Side-chain swaps in a nanobody against a Wenyingzhuangia glyoxalase

The site on this glyoxalase from Wenyingzhuangia poses a problem of mixed chemistry. Its helices and loops present aromatic and aliphatic side chains among acidic, basic and neutral polar ones, so a binder must cover greasy surface without stranding polar groups. The target sequence may represent a single domain of the protein. All structures and binding outcomes here come from a model, and none has been measured.

Target: MQNKQSLRPVITTAEINEHTSATEKFQNTVLRPVIKMQHHIIIALFNSYLKHSDFDINTLEKDKRMEFLKTVVSRNQHMRNQYVGIVSGMFTDEEFDHYLTNPAEYGRRIIQIIGQRLQDSY

Starting nanobody: QVQLQESGGGLVQPGGSLRLSCAASGDISSFILLGWYRQSPGKQRELVATILHDGSEYHVYSVKGRFTISRENAKNAWYLQMNSLKPEDTGVYYCHAIRDLVPSSWGQGTQVTVSS

Computed backbone of the complex, before any changes:
Amino acid sequence: MQNKQSLRPVITTAEINEHTSATEKFQNTVLRPVIKMQHHIIIALFNSYLKHSDFDINTLEKDKRMEFLKTVVSRNQHMRNQYVGIVSGMFTDEEFDHYLTNPAEYGRRIIQIIGQRLQDSY
Amino acid sequence: QVQLQESGGGLVQPGGSLRLSCAASGDISSFILLGWYRQSPGKQRELVATILHDGSEYHVYSVKGRFTISRENAKNAWYLQMNSLKPEDTGVYYCHAIRDLVPSSWGQGTQVTVSS
Repeated sequence: MQNKQSLRPVITTAEINEHTSATEKFQNTVLRPVIKMQHHIIIALFNSYLKHSDFDINTLEKDKRMEFLKTVVSRNQHMRNQYVGIVSGMFTDEEFDHYLTNPAEYGRRIIQIIGQRLQDSY
Repeated sequence: QVQLQESGGGLVQPGGSLRLSCAASGDISSFILLGWYRQSPGKQRELVATILHDGSEYHVYSVKGRFTISRENAKNAWYLQMNSLKPEDTGVYYCHAIRDLVPSSWGQGTQVTVSS
């Protein structure tokens, strides 16, 4: 339990205070740190998909490459499920219980953050 | 798995034109990327052109301005219009499609020969 949290990086994010919604608090204190911690695995999985597609993403200009990355992550349900598992598997029991109060919303936020991370990495 | 079949290859003089067609066995409207590759003698297969789901097109620099990719979702087909053909355009042309980055689909290839 505590070992999962101790591995997490410190994230400088938007202000967290008593006015921050429970959803935004969870995103900023759990989702973003876990996603950053899992960066190498997130990239490795995406590279495996690119390899199997027989497509060299570097042939696209940067703006088209960014749009391609955003589109693929939003549309590939199998990849989305793998990413949610990679991230949520690093939650503590209490964090996972909270995730289950709104799994569709938190799943969407996980994919949004990973999508931006992929755009920043290629 | 969608099956792809190329047509429209042949022998043409330098400066001539050909139009390649790729027919798919199923619906292509949801595919993220449709494309054409070619393999010249003694070389590796290379990208020629792609058209993305949003309609964006990319052409490799050596064919830009001469080749045009287009798609016709109603016929489950896409095309490569090749103008001002040069001997270095000679090769086997393959159509290629990606739905969601799961194993992609390839055609069997069609020969294009540009020779006097």

Numbering runs sequentially along each chain, not by an antibody scheme. Each variant makes a swap in the nanobody and is compared with the reference, the best design so far, which is initially the starting sequence.

1. H53Y is predicted to bind better. In CDR2, the binder's His53 lies against the target's Arg75, whereas Tyr53 rests on Thr71 of the same helix. The longer side chain may simply reach more of the helical surface. This variant becomes the reference.

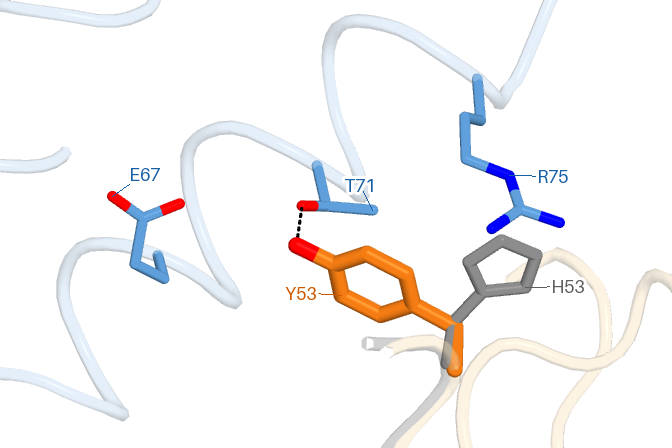
H53Y near the target's Glu67, Thr71 and Arg75, with the old side chain gray, the new one orange and target residues blue. Throughout, dashed lines are the polar contacts of just the one model drawn; the text counts only contacts that most of the models share.

2. With S104F, computed binding goes down. The binder's Ser104, in CDR3, sits against the target's Ser53 and hydrogen-bonds to its backbone. Phenylalanine has no hydroxyl and needs much more room, and the model cannot place this variant reliably. Serine stays.

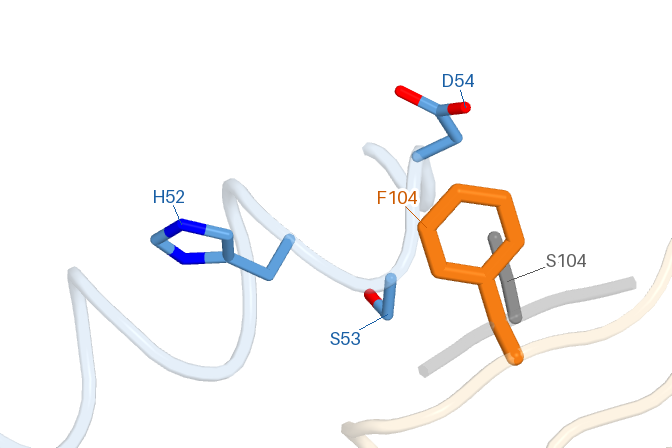
S104F beside the target's His52, Ser53 and Asp54.

3. Y58Q is expected to be a much stronger binder. Tyr58 in CDR2 only grazes the target's Thr59, while Gln58 hydrogen-bonds to the backbone of Thr59 and Glu61 and lies against Leu60 and Glu61. The binder's Leu33 also gains the target's Leu60 and Phe68, although hydrogen bonds from its Ser30, Tyr37 and Ser56 disappear. A slimmer, neutral polar side chain probably lets this target loop sit closer. The reference now carries H53Y+Y58Q.

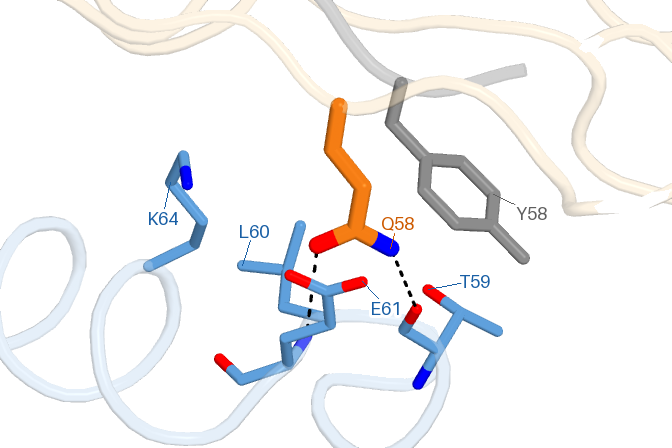
Y58Q with the target's Thr59, Leu60, Glu61 and Lys64.

4. I32L leaves computed binding about the same. In CDR1, Ile32 covers the target's Phe68, Thr71 and Arg75, and leucine keeps the latter pair while trading Phe68 for Val72. Either aliphatic shape seems to suit this helical face, and isoleucine is retained.

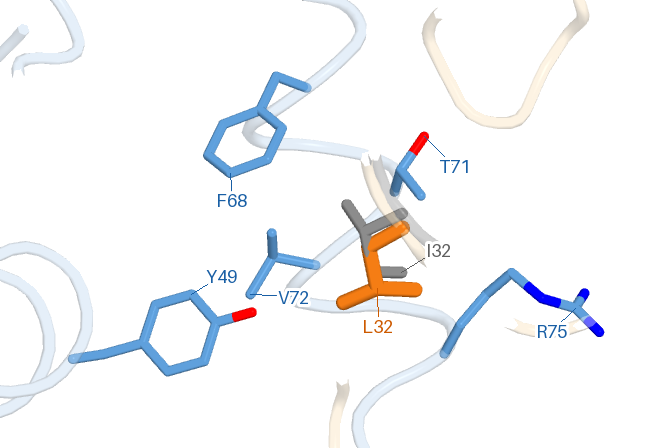
I32L among the target's Tyr49, Phe68, Thr71, Val72 and Arg75.

5. L52P is strongly disfavored by the calculation. The binder's Leu52, in CDR2, nestles against the target's Lys64, Glu67 and Phe68, but the proline variant yields no trustworthy arrangement. Proline shortens the nonpolar reach and constrains the backbone, and either change could be responsible. Leucine remains.

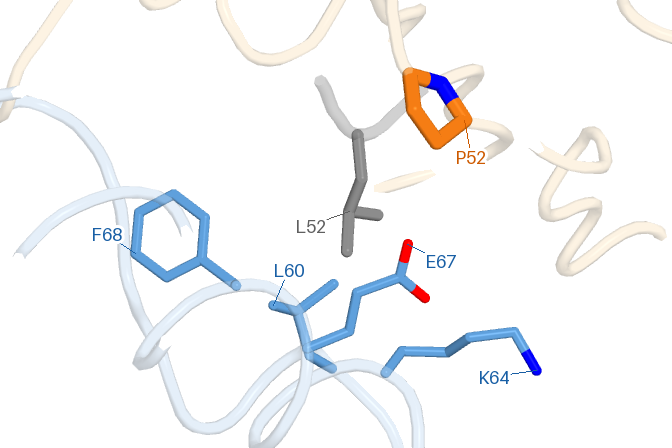
L52P facing the target's Leu60, Lys64, Glu67 and Phe68.

6. For Q58R, computed binding falls sharply. The glutamine's hold on the target's Thr59 to Glu61 stretch gives way to a complex the model cannot settle on. Arginine may be too long for this spot, or its charge may sit poorly near the target's Lys64 despite the neighboring Glu61. The swap is dropped.

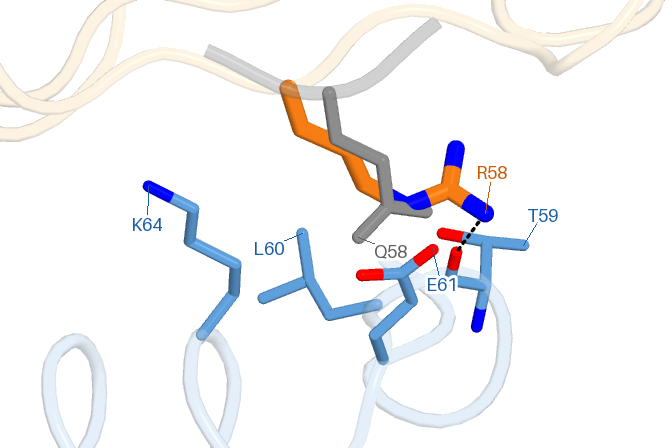
Q58R alongside the target's Thr59, Leu60, Glu61 and Lys64.

7. E57D makes little difference to predicted binding. Both acids at this CDR2 position only brush the target's Lys64, so shortening the side chain plausibly matters little, even though the binder's Leu33 slips off the target's Leu60. The reference is unchanged.

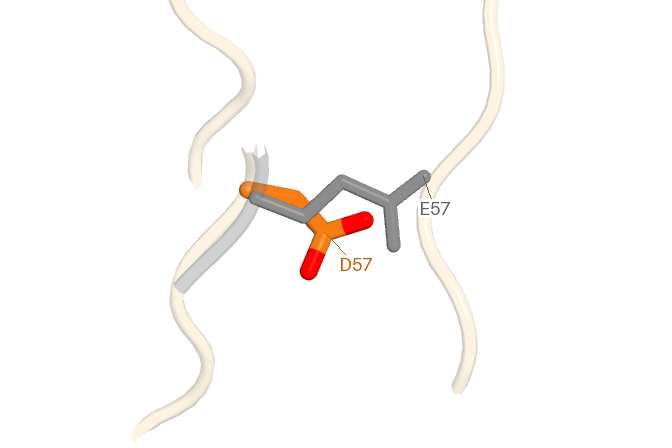
E57D, with no target residue near enough to be drawn.

8. Q58F is predicted to bind far worse. Phe58 touches the target's Thr59 and Leu60, but its ring cannot make the glutamine's backbone hydrogen bonds. The binder's Leu33 again loses Leu60, and new contacts by its Ile32 and Leu101 do not compensate. Together with the original tyrosine, this suggests that an aromatic ring fits the loop badly. Glutamine is kept.

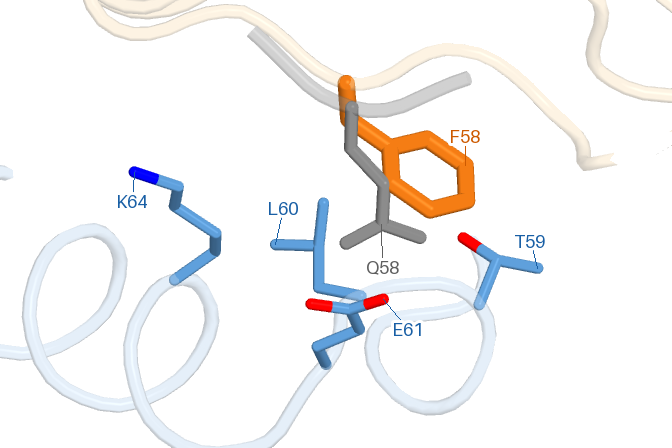
Q58F next to the target's Thr59, Leu60, Glu61 and Lys64.

9. L52H is expected to be a weaker binder. The histidine keeps the target's Glu67 and Phe68, leaves Lys64 and hydrogen-bonds to Thr71. Meanwhile the binder's Tyr53 loses Thr71, and its His96 loses a hydrogen bond to the target's Ser53 backbone. The new polar contact apparently does not repay the loss of leucine's nonpolar fit, and the swap is discarded.

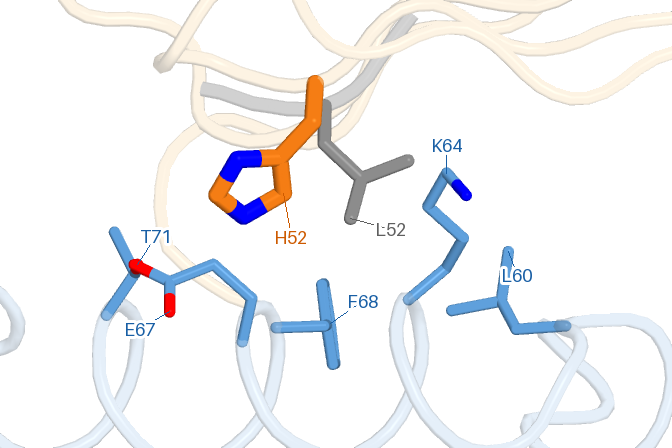
L52H with the target's Leu60, Lys64, Glu67, Phe68 and Thr71.

10. With Y53R, computed binding holds roughly level. In the current reference, the binder's Tyr53 spans the target's Thr71 and Arg75 and hydrogen-bonds to the latter. Arg53 covers the same residues, though it forfeits that bond and brings its positive charge near Arg75. Reach along the helix may count for more than the hydroxyl. Tyrosine stays.

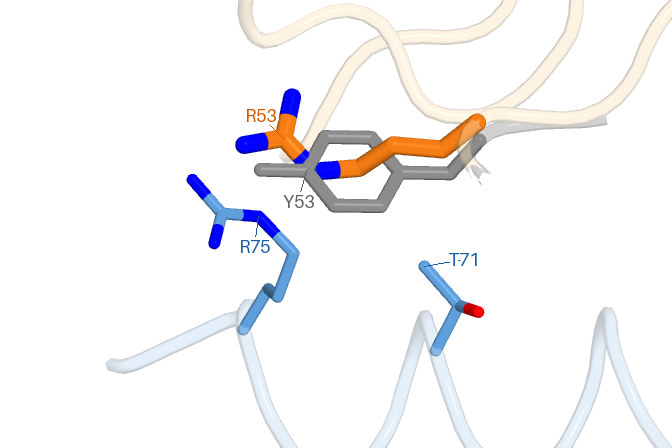
Y53R beside the target's Thr71 and Arg75.

11. I98H is neither favored nor disfavored by the calculation. Ile98 in CDR3 meets the target's Ser53, Phe55 and Phe68, and histidine preserves the aromatic contacts. The binder's His96 and Ser104 lose their hydrogen bonds to the target's Ser53 backbone, while the backbone of its Glu57 gains one to Lys64. These shifts may offset each other, and isoleucine is retained.

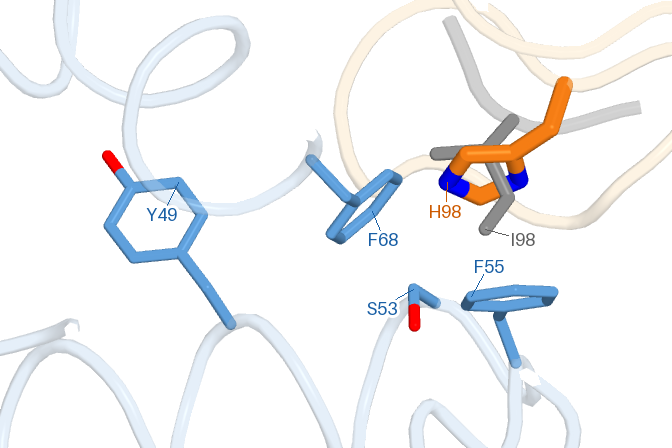
I98H among the target's Tyr49, Ser53, Phe55 and Phe68.

12. S56W sends computed binding down steeply. Ser56 in CDR2 abuts the target's Lys64, and tryptophan extends to Asp63 as well, while the binder's Leu33 leaves the target's Leu60. The contacts alone do not explain so large a drop, though a bulky ring may be ill suited to these charged neighbors. Serine remains.

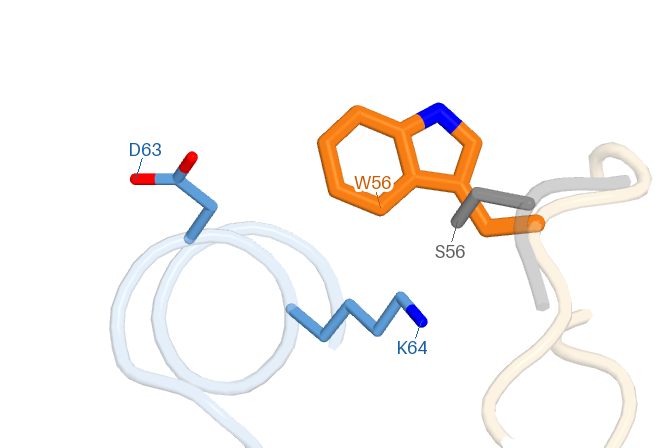
S56W near the target's Asp63 and Lys64.

13. Q58T is predicted to bind about as well as the reference. Thr58 rests against the target's Leu60 and Lys64 without the glutamine's backbone hydrogen bonds, and CDR3 picks up contacts with the target's Tyr49, Asn76 and His78. Those bonds therefore look dispensable, and what glutamine and threonine share is modest size and uncharged polarity. Glutamine stays in the reference.

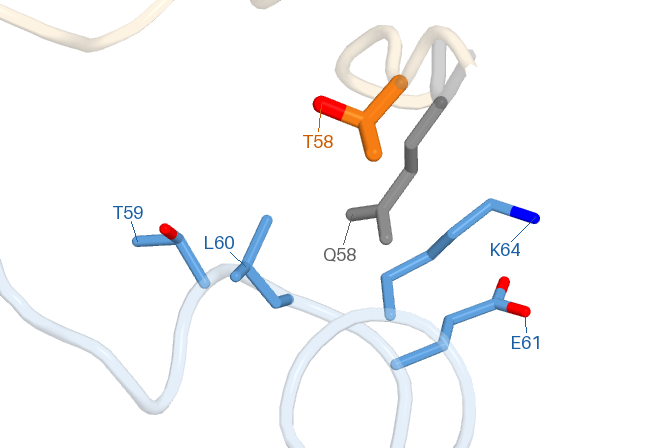
Q58T with the target's Thr59, Leu60, Glu61 and Lys64.

14. R99N has no clear effect on computed binding. Arg99 in CDR3 hydrogen-bonds to the target's Tyr49 through its backbone, whereas Asn99 makes only glancing contact, and the binder's Asp100 loses its backbone bond to the target's Asn76. The arginine side chain appears to contribute little, but the swap is not adopted.

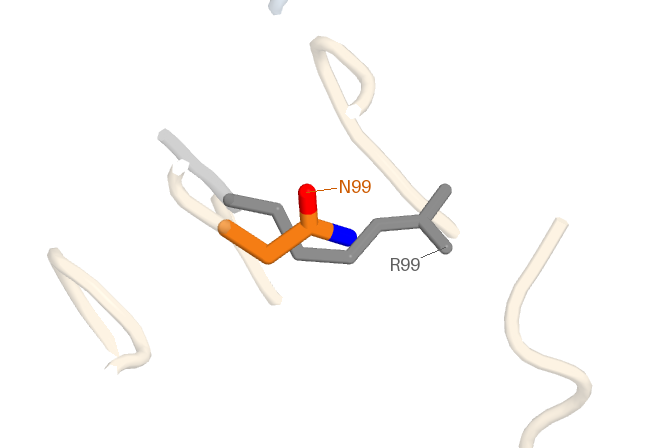
R99N, with no target residue close enough to be shown.

15. L52W is expected to be a much weaker binder. Tryptophan keeps the target's Lys64 and Phe68 and reaches Leu60 in place of Glu67. Around it, the binder's Tyr53 leaves the target's Arg75 and hydrogen-bonds to Glu67, and its Leu33 loses the target's Phe55. The large ring seems to displace neighbors that leucine accommodates, so leucine is kept.

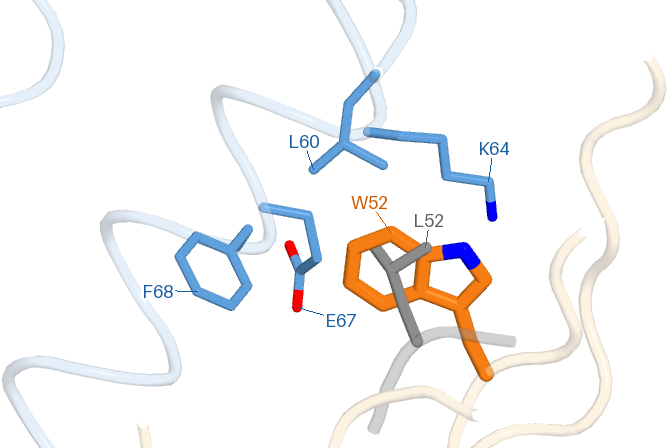
L52W facing the target's Leu60, Lys64, Glu67 and Phe68.

16. For L101Y, the prediction is essentially unchanged. Leu101 in CDR3 starts out among the target's Phe46, Tyr49 and Val72, but in the current reference it only skims Asn76 and His78. Tyrosine settles against His78, probably too peripheral a contact to matter. The reference stands.

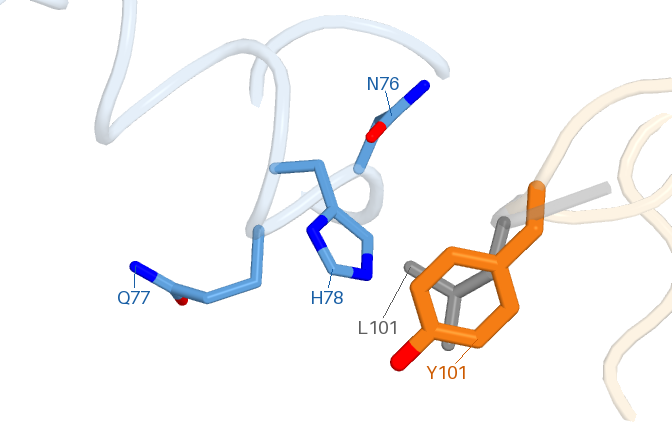
L101Y beside the target's Asn76, Gln77 and His78.

17. D100Y leaves predicted binding near that of the reference. Either residue at this CDR3 position hydrogen-bonds to the target's Asn76 through its backbone, and tyrosine adds some packing there. A backbone bond needs no particular side chain, which may explain the tolerance. Aspartate stays.

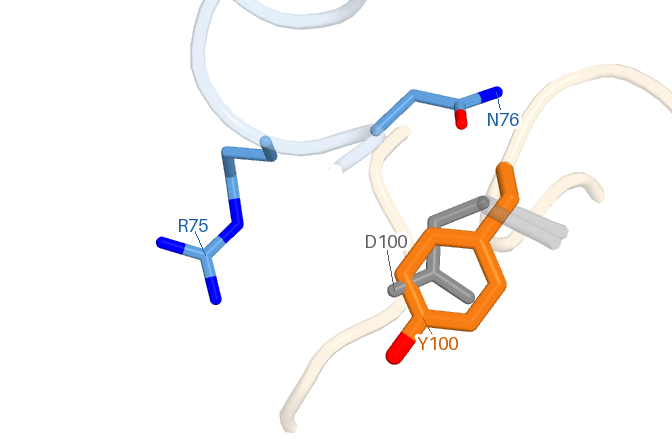
D100Y near the target's Arg75 and Asn76.

18. S104P is disfavored by the calculation. Proline lies against the target's Ser53 and Asp54 but gives up the hydrogen bond from the binder's Ser104 to the Ser53 backbone. Like phenylalanine, it cannot donate such a bond, which points to a preference for a small polar residue here. The swap is dropped.

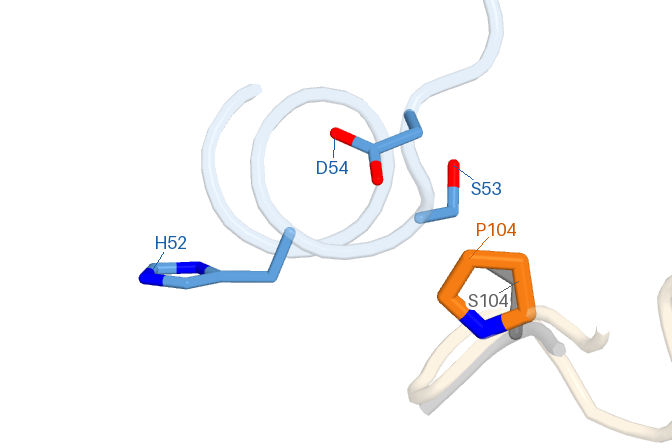
S104P with the target's His52, Ser53 and Asp54.

19. With D54G, computed binding goes up. The binder's Asp54, in CDR2, presses against the target's Glu67, bringing negative charges together. Glycine hardly reaches Glu67, which now hydrogen-bonds to the binder's Ser56, and the binder's Ile98 and Asp100 gain packing with the target's Tyr49 and Asn76. Relief of repulsion is the likely cause, although glycine's backbone freedom could also help. This variant becomes the reference.

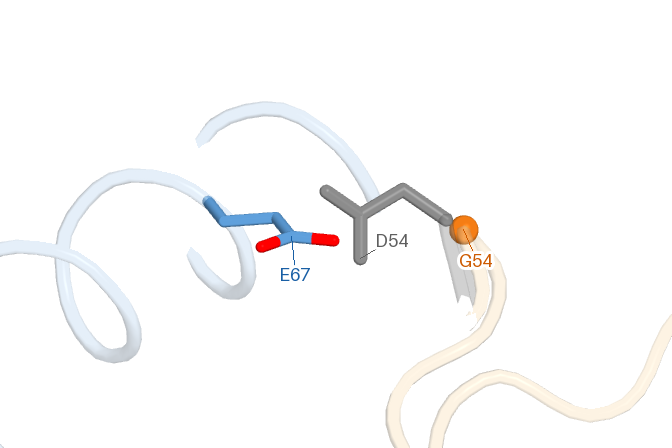
D54G next to the target's Glu67.

The best design overall carries H53Y+D54G+Y58Q, all in CDR2. It is predicted to bind far better than the starting nanobody, and its interface is modelled with confidence.

Final nanobody: QVQLQESGGGLVQPGGSLRLSCAASGDISSFILLGWYRQSPGKQRELVATILYGGSEQHVYSVKGRFTISRENAKNAWYLQMNSLKPEDTGVYYCHAIRDLVPSSWGQGTQVTVSS

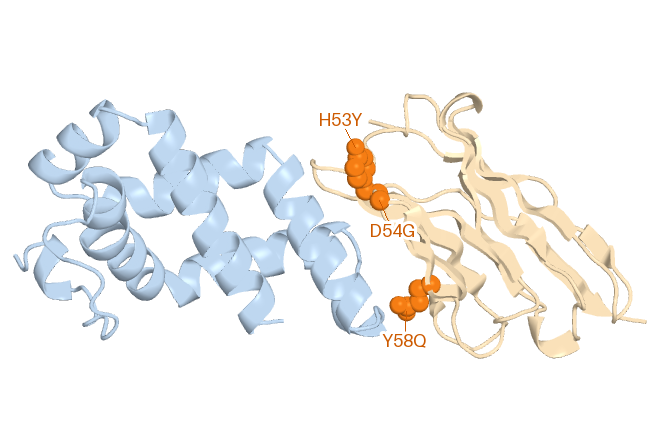
The whole final complex, with the target pale blue, the binder pale orange and the side chains that differ from the start as orange spheres.

Against this target, the predictions favor nonpolar cover for its Phe55 and Phe68, supplied by the binder's Ile32, Leu33, Leu52 and Ile98. Leucine at 32 and histidine at 98 are tolerated, but binder position 52 prefers leucine to proline, histidine or tryptophan. Position 53 does best with a long side chain, tyrosine or arginine, that reaches the target's Thr71 and Arg75.

At the polar margins, the calculation favors glutamine or threonine at binder position 58, facing the target's Leu60 loop, and serine at 56 and 104. The binder's His96, Ser104 and Trp106 hydrogen-bond to the target's stretch from His52 to Asp54, while binder positions 57 and 99 to 101 are indifferent to the swaps tried. The predictions advise against aromatic rings or arginine at 58, tryptophan at 56, phenylalanine or proline at 104, and an acid at binder position 54, where glycine avoids a like charge beside the target's Glu67.